Designing a minibinder against an HxlR family transcriptional regulator

The target is an HxlR family regulator from Sulfobacillus, or possibly one domain of it: MIQDYQHIQCPIQRAATLVADVPTIVILRELRRGPRRFNDFVNVGLNPRTLTDRLQRLAQERIVERARYAEVPPRVEYRLTPKGQALFPILDALKAFADVWLPYVPDNTPTPEESPHETFKRSR

The starting binder has 93 residues: MKKKKFLKFIDKWFDLMEKFVLKDKKKEFKKFRKQILEDVDDVFDPEDDIILYGFVDYIDENLNELLDKKKKKKIKKVKKEIFKEFFELLKNN

Computed backbone of the complex, before any changes:
Amino acid sequence: MIQDYQHIQCPIQRAATLVADVPTIVILRELRRGPRRFNDFVNVGLNPRTLTDRLQRLAQERIVERARYAEVPPRVEYRLTPKGQALFPILDALKAFADVWLPYVPDNTPTPEESPHETFKRSR
Amino acid sequence: MKKKKFLKFIDKWFDLMEKFVLKDKKKEFKKFRKQILEDVDDVFDPEDDIILYGFVDYIDENLNELLDKKKKKKIKKVKKEIFKEFFELLKNN
Repeated sequence: MIQDYQHIQCPIQRAATLVADVPTIVILRELRRGPRRFNDFVNVGLNPRTLTDRLQRLAQERIVERARYAEVPPRVEYRLTPKGQALFPILDALKAFADVWLPYVPDNTPTPEESPHETFKRSR
Repeated sequence: MKKKKFLKFIDKWFDLMEKFVLKDKKKEFKKFRKQILEDVDDVFDPEDDIILYGFVDYIDENLNELLDKKKKKKIKKVKKEIFKEFFELLKNN
């Protein structure tokens, strides 16, 4: 369990220590769309190491809940708790700022030759 | 559960599935196998079996893309034994 934020007096800094990183924001964005499986996060660009670390942290903080099914094959679903849903205004504010102040510029650079992540990111 | 036992289980899983791999997917299978064995070092947590469930789920989904669907019945039978072993590994530690 990570407890880095518990002694930080500033509430903005305290919250940011827990959730203000790109992998966490991407996880929250995906979960806003509904329950997700581990591979769904890999498909949008998160590597398994980063994903494992962030999902464990978010589960420890009860931002994300995990449902496991001892089936053949085994299955896990991730979804947001009410605490996790309280973070949606942060996503909205990031989007609103980017829409006005950080215009999208398409990148026409060719995709790098196959990497392990890109091989497993291809949609079905 | 010890990491070495989980790695041995992963290796056995890939060994058993290799005979079902499509001929034109053999390179992808070997590449995926190597990636997974490297990822275990980062993903394995003896205190969090839900993470291991998620990782195994992820492996299975990606393996299915490489397997010959004409052998579905044989694959299902082998998977039942593979995942029975996985659940027993979780119980014994």

The target's site includes a helical region (F38, N39, P48, R49, T52, Q56) with R37 alongside, strands bearing R66, R68 and V76, and a largely nonpolar loop from A70 to P74. The binder meets it with helices 2, 3 and 4 and the loop after helix 2. Every structure and verdict here is a computational prediction, with no experiment behind it. Each mutant is made from and compared with the incumbent, the best design so far.

Q: Binder E61, in helix 3, forms a salt bridge with target R37 and touches N39. What does E61D do?

A: Predicted binding hardly changes. The shorter acid leaves N39 but still reaches R37, which may be enough. The starting design stays.

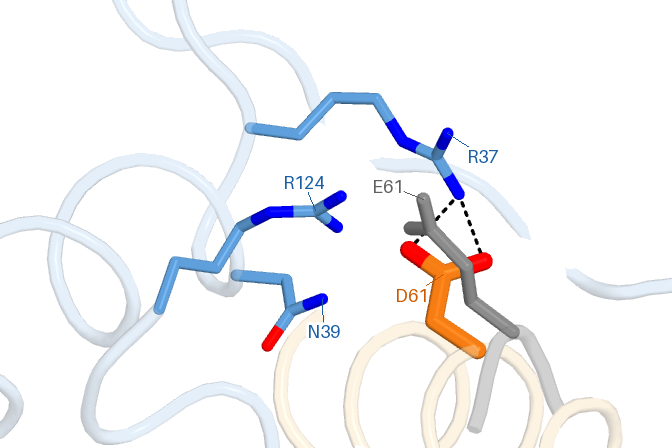
E61D near target R37 and N39, with the old side chain gray, the new one orange and target residues blue. Throughout, dashed lines are the polar contacts of just the one model drawn; some don't hold up in repeat predictions, and the text doesn't count them.

Q: Binder K31, in helix 2, has no lasting contact with the target. Does K31Q matter?

A: The modelled interaction stays about level, probably because glutamine finds no partner either. It is not kept.

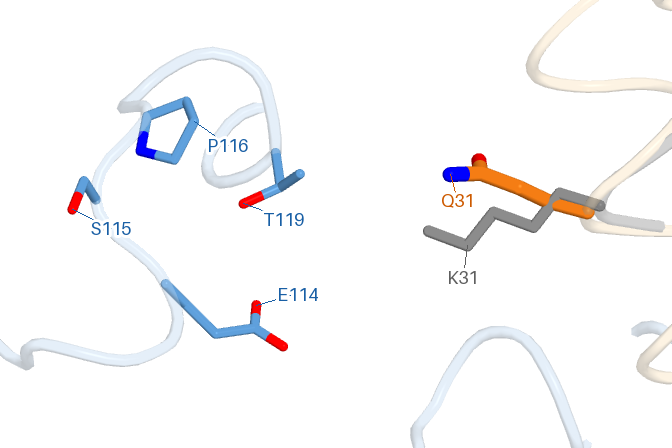
K31Q with target E114, S115, P116 and T119.

Q: Binder loop residue D45 hydrogen-bonds to target Q56. What follows from D45S?

A: Predicted binding is much the same, and D45 stays. Serine only grazes Q56, suggesting that this hydrogen bond is dispensable.

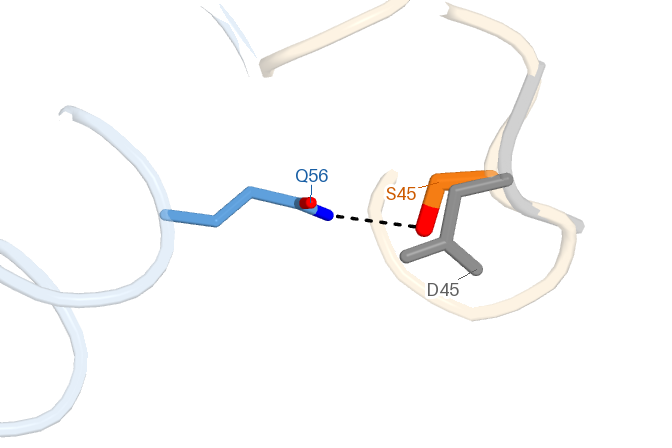
D45S beside target Q56.

Q: Binder D42, in helix 2, lies against target R49 and forms a salt bridge with it. How does D42F fare?

A: It is predicted to strengthen binding and becomes the incumbent. Phenylalanine gives up the charge pairing but still rests on R49. An aromatic face can suit arginine's flat, charged end, and may be worth more than a salt bridge competing with water.

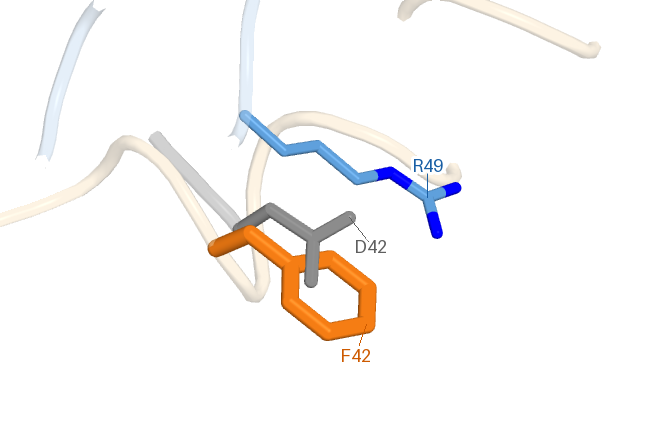
D42F beside target R49.

Q: Binder V43, in helix 2, contacts target T52, while binder K79, in helix 4, brushes target V72. What about V43L+K79R?

A: The modelled interaction gets weaker, and the pair is dropped. Leucine touches target R49 and T52, and arginine grazes P73. Binder I50 loses target V76, and binder D60 loses P73. The larger leucine may shift the fit, though neither replacement is tested alone.

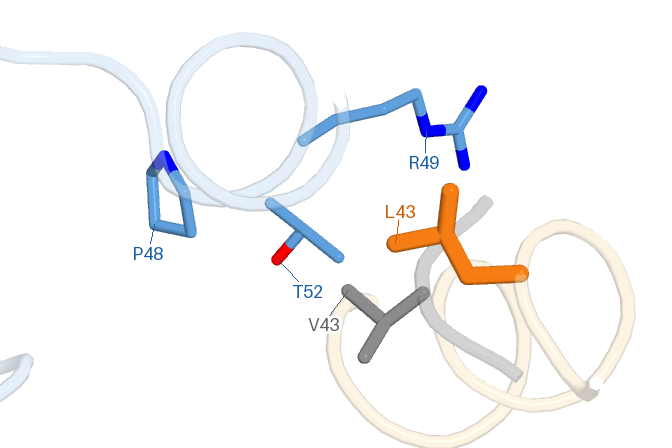
V43L with target P48, R49 and T52.

Q: Binder D45 bonds to target Q56, and binder I51, in helix 3, sits against target T52 and Q56. What does D45L+I51V bring?

A: Predicted binding holds steady, so the incumbent stays. Leucine leans on Q56, while valine keeps both neighbors and adds target L55. Binder Y53 gains a hydrogen bond to target R68 and binder F55 reaches F38, but binder D48 loses its bond to Q56, and binder I50 and Y53 leave V76. Gains and losses may cancel.

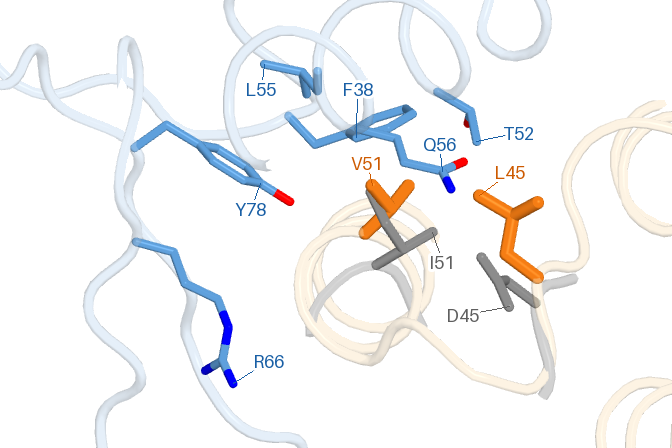
D45L+I51V with target F38, T52, L55 and Q56.

Q: Suppose binder D45, still bonded to target Q56, becomes glutamine. What does D45Q do?

A: This mutant is predicted to weaken binding and is set aside. Glutamine touches Q56 without a hydrogen bond. Binder D48 and I51 lose their respective bond and packing there, although binder V43 gains target P48. Since serine is tolerated, disturbed packing around Q56 seems a likelier cause than the missing charge.

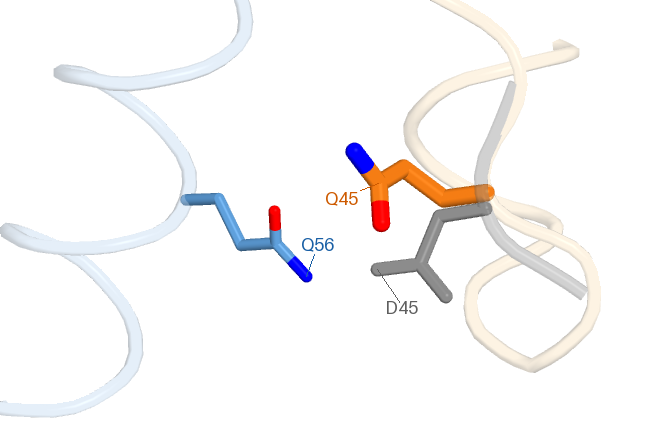
D45Q beside target Q56.

Q: N93 ends the binder chain and makes no persistent target contact. What happens with N93E?

A: There is no real change in predicted binding. Glutamate also stays clear of the target and is not adopted.

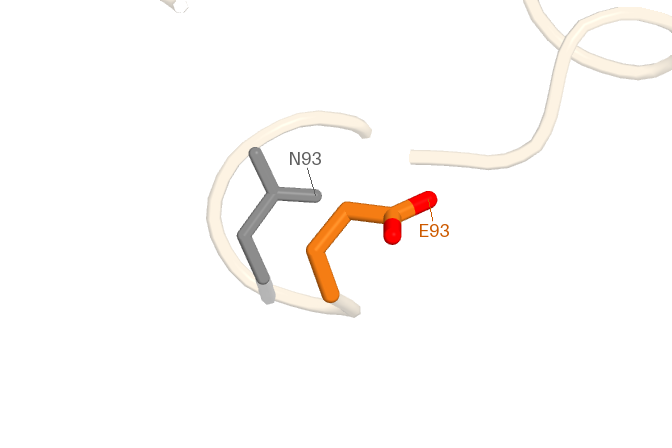
N93E, with no target residue near enough to draw.

Q: Binder V43 rests against target T52. How does the similarly sized V43T compare?

A: The modelled interaction weakens, so valine stays. Threonine contacts target R49 instead. Binder D48 loses its salt bridge to target R66, and binder I50 and Y53 leave target V76, with I50 gaining A59. A hydroxyl may suit valine's nonpolar niche poorly, reseating the binder.

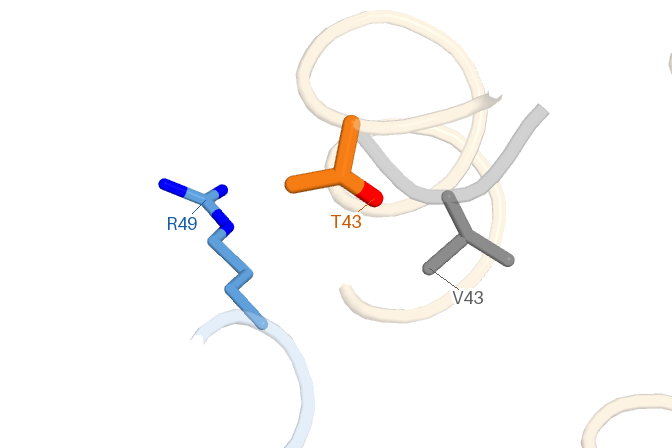
V43T near target R49, with the old binder laid onto the new pose.

Q: Binder Y53, in helix 3, touches target R68, A70, P74 and V76. What comes of Y53M?

A: The modelled interaction gets much stronger, giving a new incumbent. Methionine touches only R68 and P74, but binder V43 now reaches target P48, and binder F55 reaches F38. A slimmer, flexible side chain plausibly lets the helices settle better across the site.

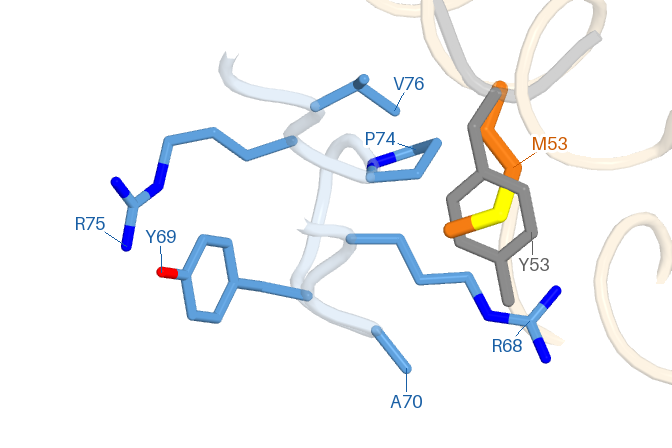
Y53M with target R68, A70, P74 and V76.

Q: Binder K80, in helix 4, only skims target V72. What is the effect of K80F?

A: Expected binding is about the same, and lysine stays. The ring also just skims V72, so it probably buries little surface.

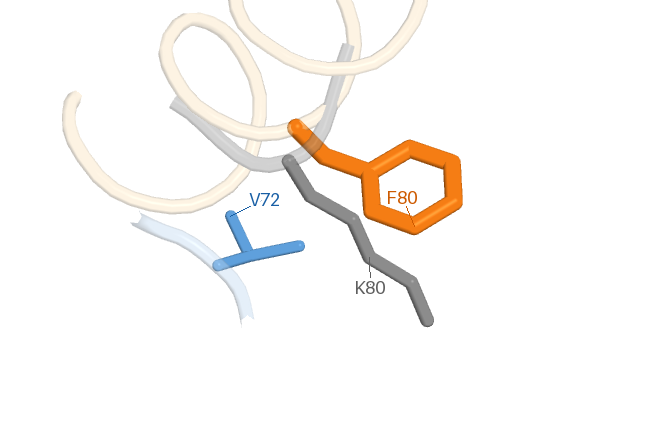
K80F beside target V72.

Q: Binder F32, in helix 2, has no stable target contact, while binder F87, in helix 4, covers target A70, E71 and P74. What does F32V+F87V do?

A: It is predicted to weaken binding greatly and is discarded. Neither valine holds a target contact, and binder F86, V43 and I51 lose target P74, T52 and Q56, respectively. Uncovering the target loop is a likely cause, but shrinking F32 could also disturb the binder's own fold.

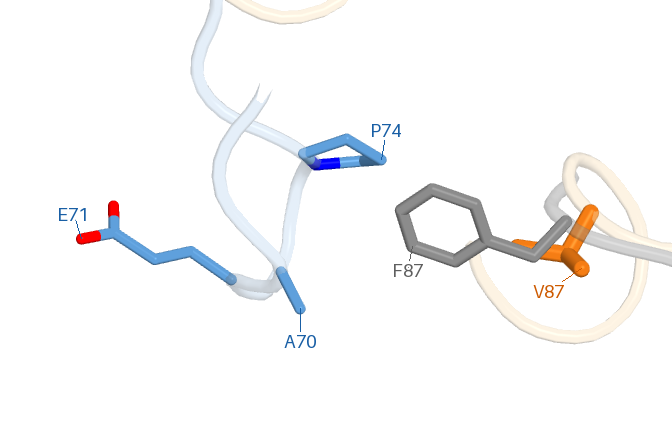
F87V with target A70, E71 and P74.

Q: In the incumbent, binder E61 touches and hydrogen-bonds to target N39, and binder F87 covers target A70, E71 and P74. How about E61D+F87Y?

A: Predicted binding strengthens, and both replacements enter the incumbent. Aspartate bonds to N39 and forms a salt bridge with target R37. Tyrosine keeps the ring's contacts and adds a hydrogen bond to the E71 backbone. E61D alone is neutral in the starting design, but the background now differs, so either or both may contribute.

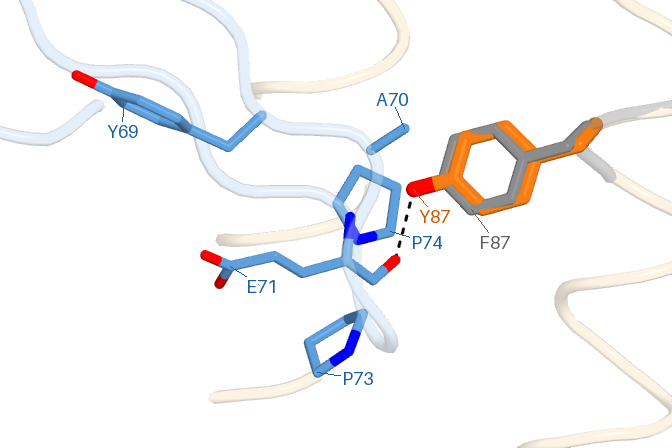
F87Y with target A70, E71, P73 and P74.

Q: Binder I51 lies against target T52 and Q56. What happens with the small, polar I51S?

A: The modelled interaction is essentially unchanged, and isoleucine stays. Serine hydrogen-bonds to target Q56 and R66, while binder D57 gains contacts with target R75 and the V76 backbone. These may offset packing lost at target P48 and F38.

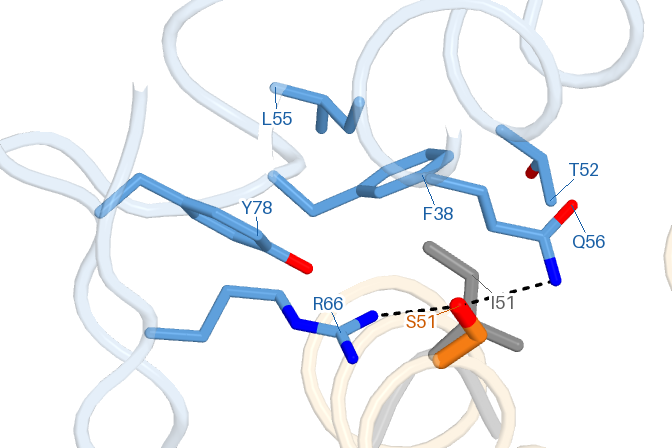
I51S with target T52, Q56 and R66.

Q: Binder V43 touches target P48 and T52, and binder D61 engages target R37 and N39. Where does V43K+D61T lead?

A: The pair is predicted to weaken binding and is not kept. Lysine merely brushes target Q56, and threonine makes just a hydrogen bond to R37. Binder I50 and I51 reach target Y78, but binder F42, D45 and D48 lose their links to R49, Q56 and R66. Lost nonpolar packing, lost charge pairing or both could be responsible.

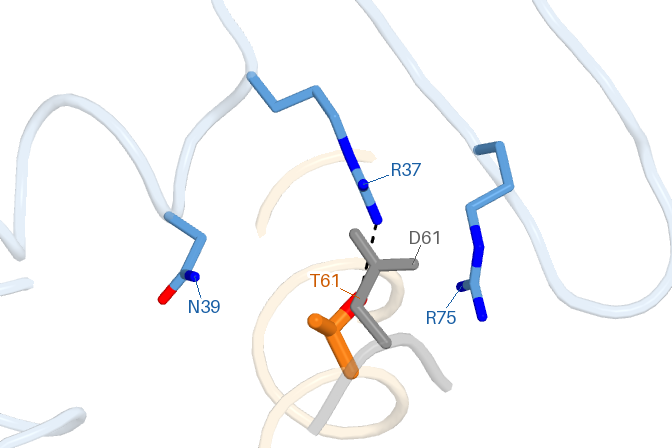
D61T with target R37, N39 and R75.

Q: Binder V78, in helix 4, has no regular target partner. Does V78T make a difference?

A: Predicted binding stays level, consistent with threonine also lacking a partner. The incumbent remains.

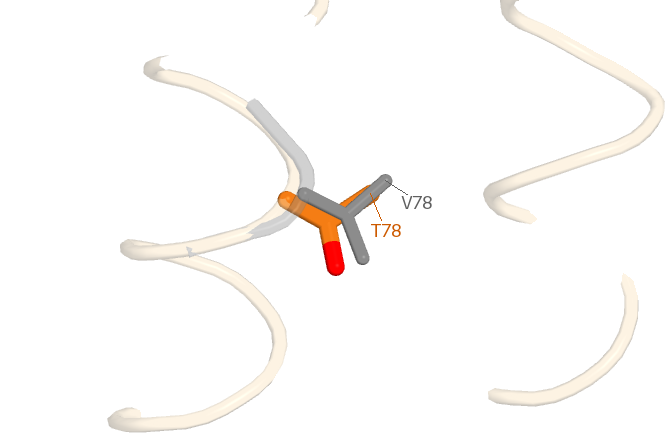
V78T, with no target residue close enough to show.

Q: Binder F42 rests on target R49, and binder G54, in helix 3, lightly meets target F38 and V76. What does F42D+G54W do?

A: The modelled interaction gets far weaker, and the mutant is rejected. The binder adopts a different pose, with aspartate disengaged and tryptophan against target P48 and T52, hydrogen-bonding to the latter. Tryptophan probably cannot fit where glycine sits, though undoing the favorable D42F may add to the loss.

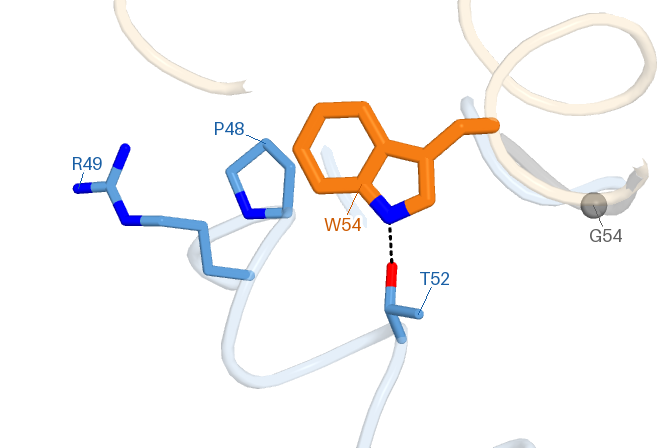
G54W near target P48, R49 and T52, with the old binder laid onto the new pose.

The best design overall carries D42F+Y53M+E61D+F87Y and is predicted to bind far more strongly than the start, with a confidently modelled interface: MKKKKFLKFIDKWFDLMEKFVLKDKKKEFKKFRKQILEDVDFVFDPEDDIILMGFVDYIDDNLNELLDKKKKKKIKKVKKEIFKEFYELLKNN

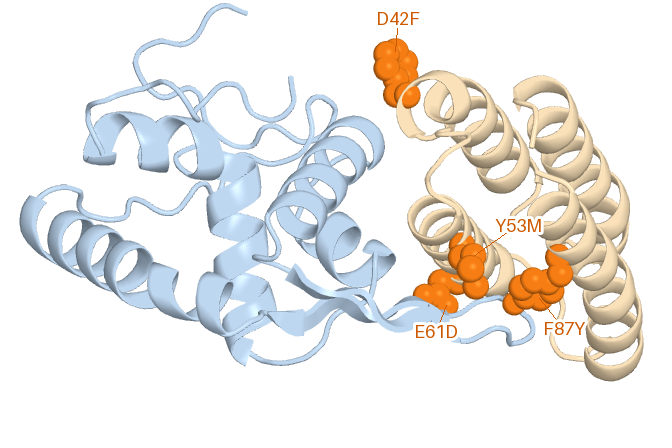
The final complex, with the target pale blue, the binder pale orange and side chains that differ from the start as orange spheres.

For this target, the predictions favor a binder with phenylalanine at 42 against target R49, a compact valine at 43 against P48 and T52, and flexible methionine at 53 against R68 and P74. Binder aromatics at 83, 86 and 87 cover the target's A70 to P74 loop, with tyrosine at 87 also bonding to its backbone. Binder acids at 57 and 61 pair with target R37, and one at 48 pairs with R66. Binder I50 and Y58 add packing, though they, like 48, 57, 83 and 86, are never varied.

Binder positions 45 and 51 tolerate some replacements, and single replacements at or beyond the rim bring little. The predictions disfavor threonine at 43 and glutamine at 45. On the less certain evidence of paired replacements, they also disfavor larger or charged side chains at 43, bulk at 54, and losing the acid at 61 or the ring at 87.